# Mutating a minibinder against an Elizabethkingia DUF3347 protein

The target was a DUF3347 domain-containing protein from Elizabethkingia, possibly a single domain of it: MLQSTVDNVQTKKQTQTPFSVKEIISSYLSIKNALTKDDGEASAEAAKRLFETLENTNKDTLDQEKKSIFIDIYESMRENADHISTNAGNVEHQREHFALLSRDINDLTDSFGTADLKLYLDFCPMYNKQKGAVWISEKKEIINPYYGPKMSDCGSVKKEL

The starting design was a minibinder of 92 residues: MDLLEEIEELDDDAYSFEDTKDSLREKMKRFIKFLRRVRNDPDLEQIERIKIVRIARRIYRRFRLYYDYYNDDGDEGLKRYLEEIKELIEEL

The target site combined an acidic helical surface (Asp72, Glu75, Glu79, Asp104, Asp107 and Asp110) with a hydrophobic patch on strands (Leu121, Phe123 and Val134). The binder's third helix faced the acids with Arg54, Arg57, Arg58 and Arg61, while its loop residues Tyr15 and Phe17 reached the patch. From its first helix, Asp11 and Asp12 formed salt bridges with target Arg103.

All structures and outcomes here were computed, and none was measured in a laboratory. Each candidate was made from, and compared with, the best design so far, called the incumbent.

1. Asp12Asn was predicted to strengthen binding. The aspartate had formed a salt bridge with target Arg103; the asparagine hydrogen-bonded to that arginine and to the backbone of target Lys131 and Gly132. An amide can donate hydrogen bonds as well as accept them, which probably suited this target loop. Binder Lys51 also gained a salt bridge with target Glu79, and the candidate became the incumbent.

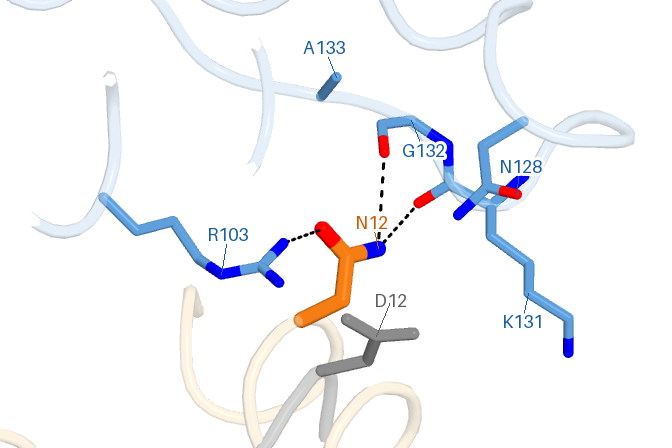
Asp12Asn, with the old side chain in gray, the new one in orange, and target residues including Arg103, Lys131 and Gly132 in blue. The close-ups each come from a single predicted structure, whose polar contacts are dashed; some don't hold up in repeat predictions, and the text doesn't count them.

2. Tyr15Leu was predicted to weaken binding greatly and was discarded. The tyrosine had rested against target Arg103, Asn106 and Val134, hydrogen-bonding to Asn106 and the Arg103 backbone. The candidate could not be placed reliably on the target, perhaps because leucine offers neither a broad ring nor a hydroxyl.

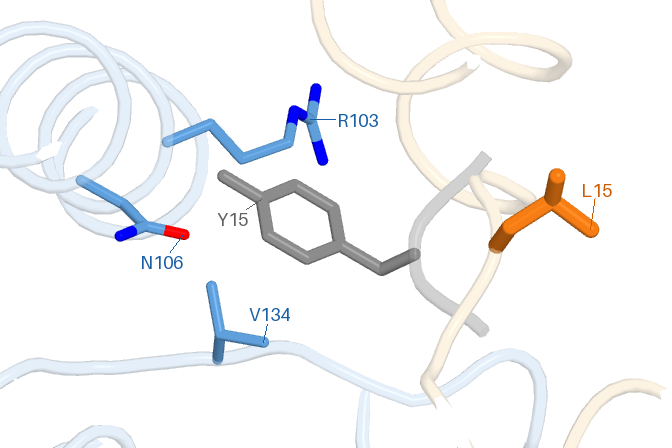
Tyr15Leu laid onto the earlier design's pose, beside target Arg103, Asn106 and Val134.

3. With Asp11Glu + Lys51Arg, predicted binding weakened sharply, and the incumbent stayed. Binder Asp11 had paired with target Arg103, and binder Lys51 with target Glu79. Both mutations preserved charge while enlarging the side chain, yet no dependable complex emerged. This pair alone could not show which was responsible.

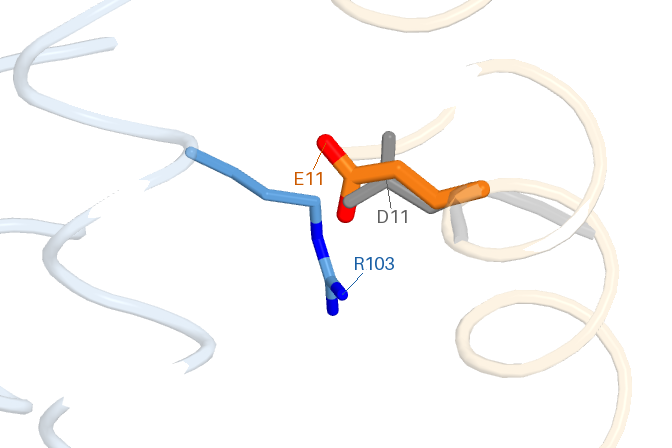
Asp11Glu superimposed on the earlier design's pose, with target Arg103.

4. Glu9Met + Arg54Phe was predicted to weaken binding severely and was dropped. In the incumbent, Glu9 formed a salt bridge with target Lys131, and Arg54 lay against target Asp72 and Glu75. The new binding geometry was uncertain, but both mutations put a hydrophobic group where a charge had complemented the target, a plausible source of the loss.

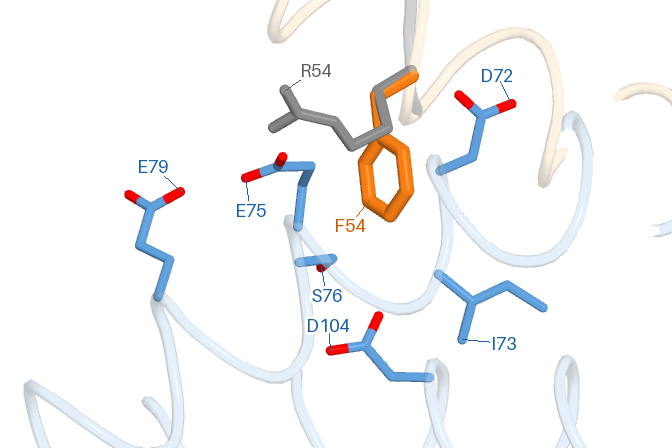
Arg54Phe laid onto the earlier design's pose, near target Asp72, Glu75, Ser76 and Glu79.

5. Asp11Glu alone was predicted to weaken binding greatly and was rejected. The aspartate had both touched target Arg103 and formed a salt bridge with it, whereas the glutamate candidate had no trustworthy placement. One extra methylene was thus enough to account for the result of candidate 3, suggesting that reach mattered here even when charge was preserved.

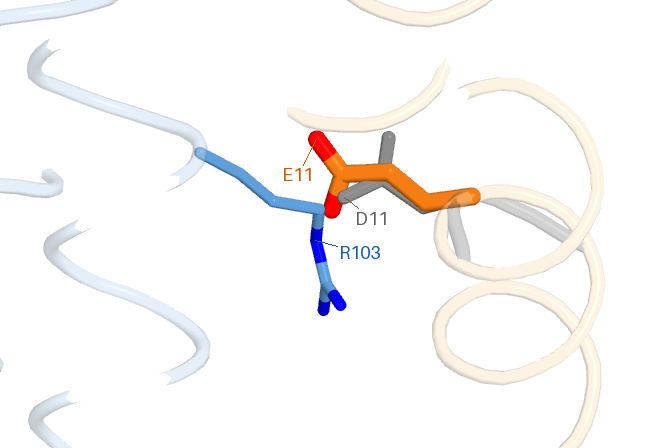
Asp11Glu and target Arg103, shown in the earlier design's pose.

6. For Arg54Tyr + Arg61Asn, the prediction was much weaker binding, so neither mutation was kept. Binder Arg54 had contacted target Asp72 and Glu75, while binder Arg61 had leaned on target Ile69 and formed salt bridges with Asp72 and Asp107. No reliable new contacts could be assigned. Removing two positive charges opposite an acidic surface was the likely cost.

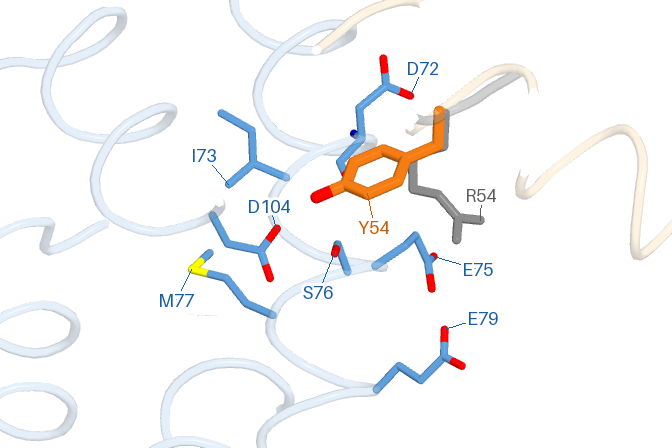
Arg54Tyr overlaid on the earlier design's pose, near target Asp72, Glu75, Ser76 and Glu79.

7. Glu8Lys + Phe17Tyr was also predicted to weaken binding greatly and was set aside. Binder Glu8 had only grazed target Arg103, whereas Phe17 had nestled among target Leu121, Phe123, Val134 and Lys158. Lysine might have repelled the arginine, or the added hydroxyl might have fitted poorly in the hydrophobic patch. The modelled complex was too uncertain to distinguish these explanations.

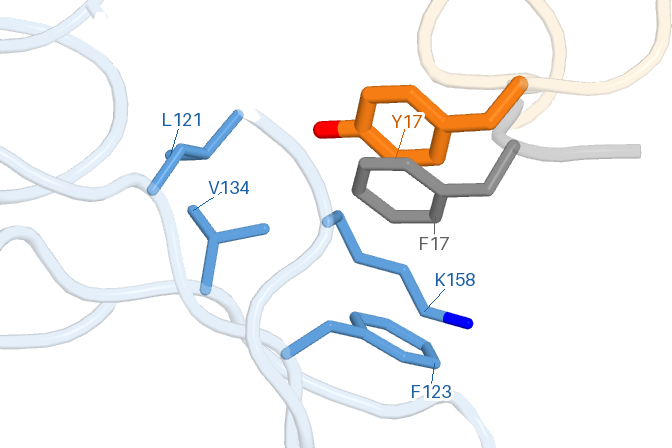
Phe17Tyr with target Leu121, Phe123, Val134 and Lys158.

8. Glu8Lys + Asp11Glu weakened predicted binding by a wide margin, leaving the incumbent in place. Both original acids had been near target Arg103, and the candidate found no convincing docking arrangement. Because Asp11Glu had already done comparable damage alone, the result said little about Glu8Lys.

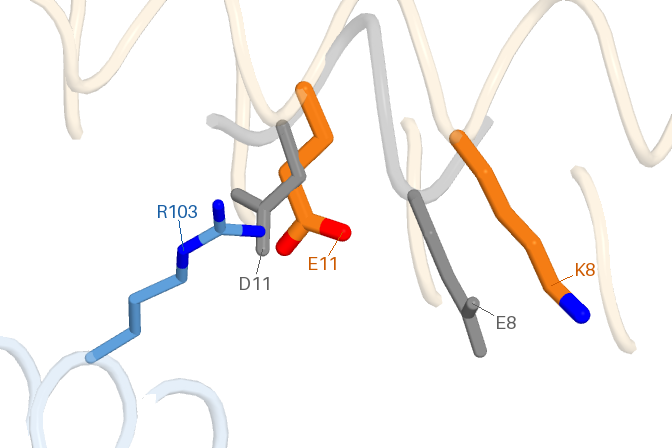
Glu8Lys + Asp11Glu with target Arg103.

9. Tyr15Phe was predicted to weaken binding sharply and was not retained. Phenylalanine kept the ring that had contacted target Arg103, Asn106 and Val134, but lacked the hydroxyl, and the candidate could not be positioned with confidence. Together with Tyr15Leu, this suggested that hydrophobic bulk was insufficient and that tyrosine's polar tip contributed.

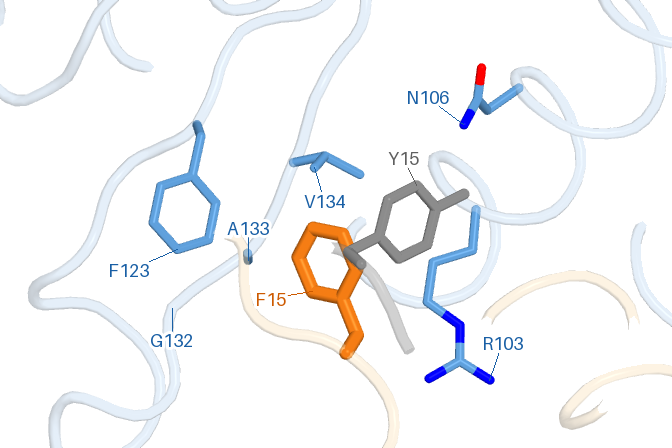
Tyr15Phe among target residues including Arg103, Asn106, Phe123 and Val134.

10. Arg54Gln was rejected after it was predicted to weaken binding greatly. The arginine had lain against target Asp72 and Glu75; the glutamine's contacts could not be established. Glutamine is polar but shorter and neutral, so arginine's reach or charge probably mattered. That reading also fitted the earlier candidates carrying phenylalanine or tyrosine here.

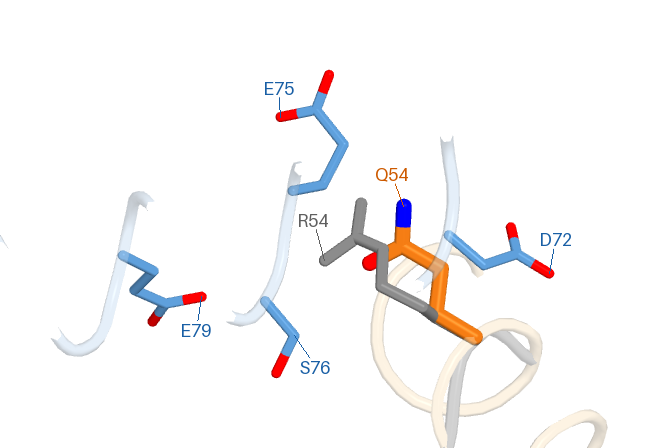
Arg54Gln laid onto the earlier design's pose, with target Asp72, Glu75, Ser76 and Glu79.

11. Arg61His likewise gave far weaker predicted binding, and the incumbent stood. Arginine had combined contact with target Ile69 and salt bridges to target Asp72 and Asp107. No dependable arrangement was found with histidine, which, being shorter and mostly uncharged, probably could not serve both acids.

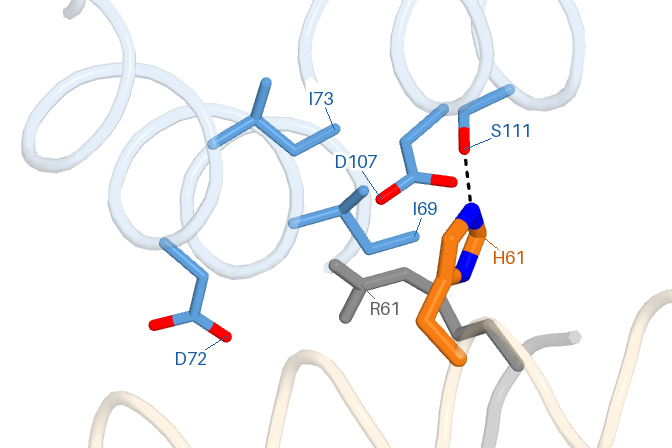
Arg61His with target residues including Ile69, Asp72 and Asp107.

12. Arg62Lys + Tyr69Glu was predicted to strengthen binding, and both mutations were carried forward. Binder Lys62 preserved the arginine's hydrogen bond to target Asn106 and salt bridge with Asp110. Binder Glu69 paired with target Lys159, where the tyrosine had made no consistent contact. The added charge pair may have helped, although neither mutation was tested alone. The gain came even though binder Tyr15 lost its hydrogen bond to target Asn106.

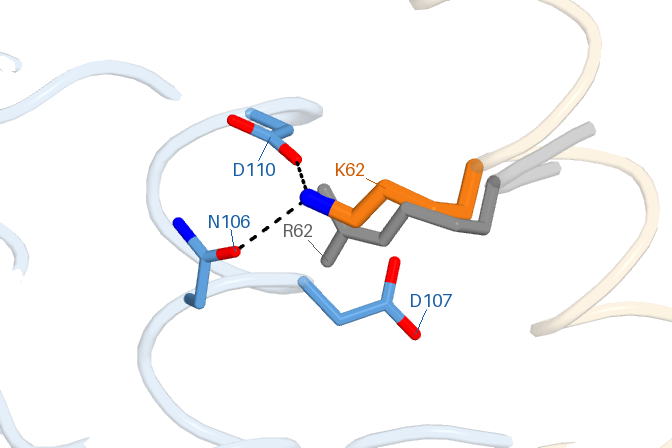
Arg62Lys with target Asn106, Asp107 and Asp110.

13. Glu5Asp strengthened predicted binding and joined the incumbent. Neither side chain made a lasting contact with the target, so direct contacts did not explain the gain. Elsewhere, binder Tyr15 recovered its bond to target Asn106 and reached Leu121, and binder Arg58 settled against target Arg103. In exchange, target Arg103 lost its packing with binder Asn12 and its backbone hydrogen bond with Tyr15, and binder Leu65 left target Asp110.

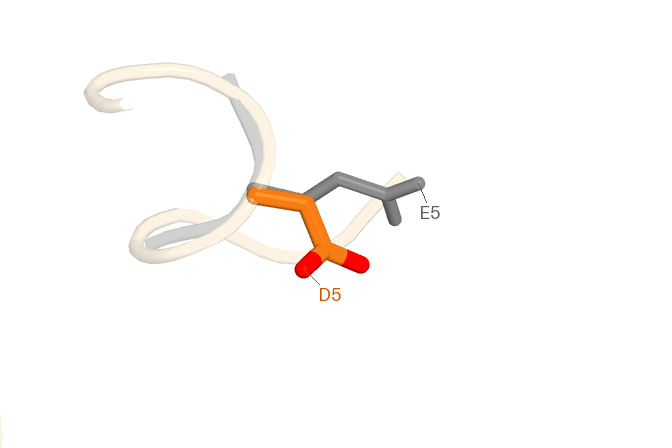
Glu5Asp, with no target residue close enough to be drawn.

14. Asp11Glu, tried on the updated incumbent, was again predicted to weaken binding greatly and was discarded. This time the glutamate retained both the packing and the salt bridge with target Arg103. However, binder Glu8 lost its own bridge to that arginine, and binder Tyr15 lost contact with target Leu121. The longer side chain may have disturbed its neighbours, at a cost greater than any relief from binder Arg58 no longer crowding the like-charged Arg103.

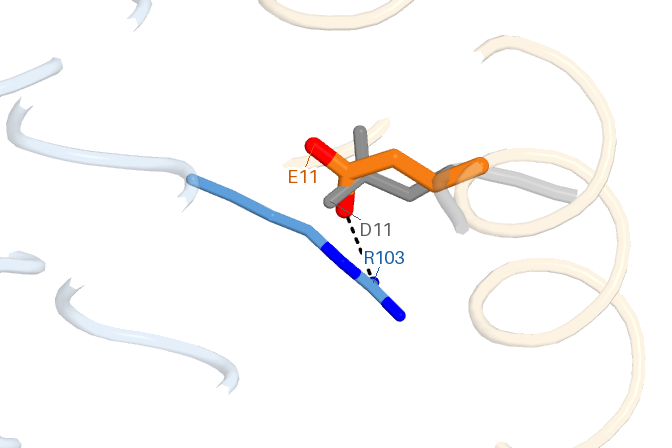
Asp11Glu beside target Arg103.

15. Asp11Arg + Asn12Tyr was predicted to weaken binding severely and was dropped. Binder Arg11 paired with target Asp104 instead of Arg103. Binder Tyr12 lay against target Arg103 and Lys131 but, of asparagine's hydrogen bonds, kept only that to the Gly132 backbone. Binder Glu8 lost its bridge to target Arg103, and Tyr15 left Leu121 and switched its hydrogen bond from Asn106 to Asp107. New contacts from binder Arg57 and Arg58 to target Asp72 apparently did not compensate for the disrupted polar network.

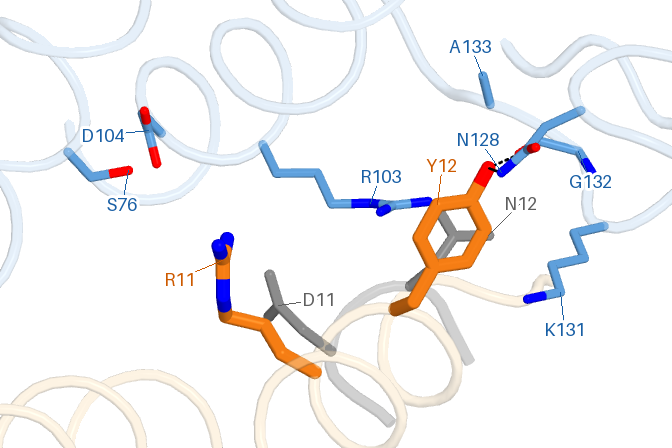
Asp11Arg + Asn12Tyr with target residues including Arg103, Asp104, Lys131 and Gly132.

16. Ser16Ile + Arg57Lys was predicted to strengthen binding and became the incumbent. Binder position 16 had no persistent target contact before or after, and Lys57 kept the salt bridge with target Asp72. Binder Leu65 returned to target Asp110, while binder Arg61 lost its bridge to Asp72. These shifts offered no clear explanation, and neither mutation could be credited separately.

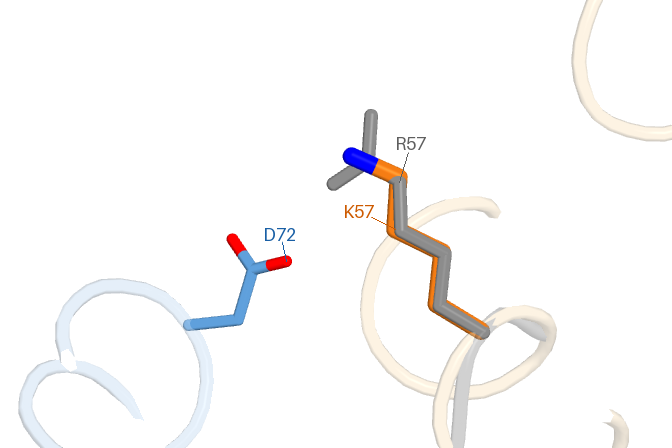
Arg57Lys with target Asp72.

17. Tyr15Phe + Phe17Trp was predicted to weaken binding, so the incumbent remained. Binder Phe15 still touched target Arg103, Asn106 and Val134 but lost the Asn106 hydrogen bond and the Leu121 contact. Binder Phe17 had rested on target Phe123 and Lys158, whereas tryptophan, perhaps too bulky, made no stable contact. Either change could have contributed, and a renewed salt bridge between binder Glu69 and target Lys159 did not offset the loss.

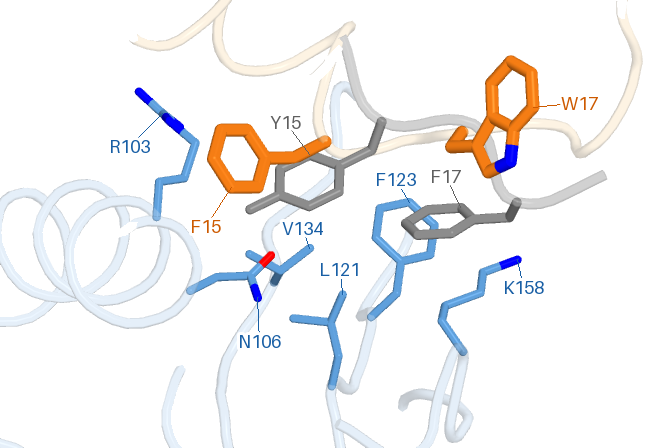
Tyr15Phe + Phe17Trp with target Arg103, Asn106, Leu121, Phe123, Val134 and Lys158.

The best design was candidate 16, carrying Glu5Asp + Asp12Asn + Ser16Ile + Arg57Lys + Arg62Lys + Tyr69Glu. Its interface was modelled with confidence, and its predicted binding was far stronger than that of the starting design.

Its sequence was: MDLLDEIEELDNDAYIFEDTKDSLREKMKRFIKFLRRVRNDPDLEQIERIKIVRIAKRIYRKFRLYYDEYNDDGDEGLKRYLEEIKELIEEL

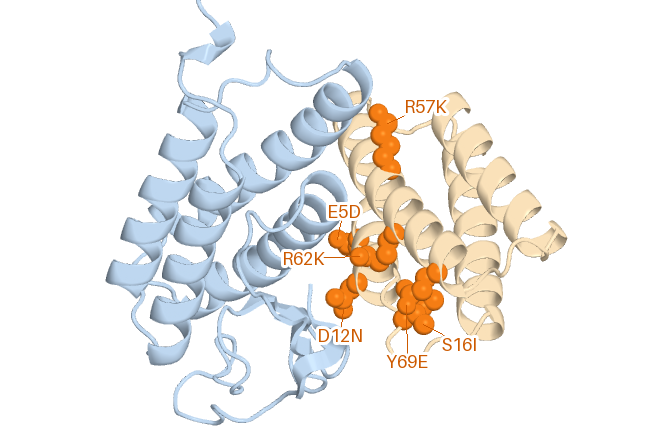
The whole final complex, with the target in pale blue, the binder in pale orange, and side chains that differ from the start as orange spheres.

Around target Arg103, the predictions favored short polar side chains on the binder: aspartate at position 11 for the salt bridge, and asparagine at 12, which also reached the backbone of target Lys131 and Gly132. Binder Glu8 and Glu9 added bridges to target Arg103 and Lys131, respectively. At the hydrophobic patch, they favored tyrosine at binder position 15 and phenylalanine at 17, although the latter was only ever changed alongside another mutation.

Opposite the acidic helices, the predictions favored a positively charged third helix, with arginine retained at binder positions 54 and 61 and lysine accepted at 57 and 62. Binder Arg58 and Leu65 also made contacts but were never varied. The changes to avoid were lengthening the acid at 11, removing the hydroxyl at 15, and placing neutral side chains at 54 or 61.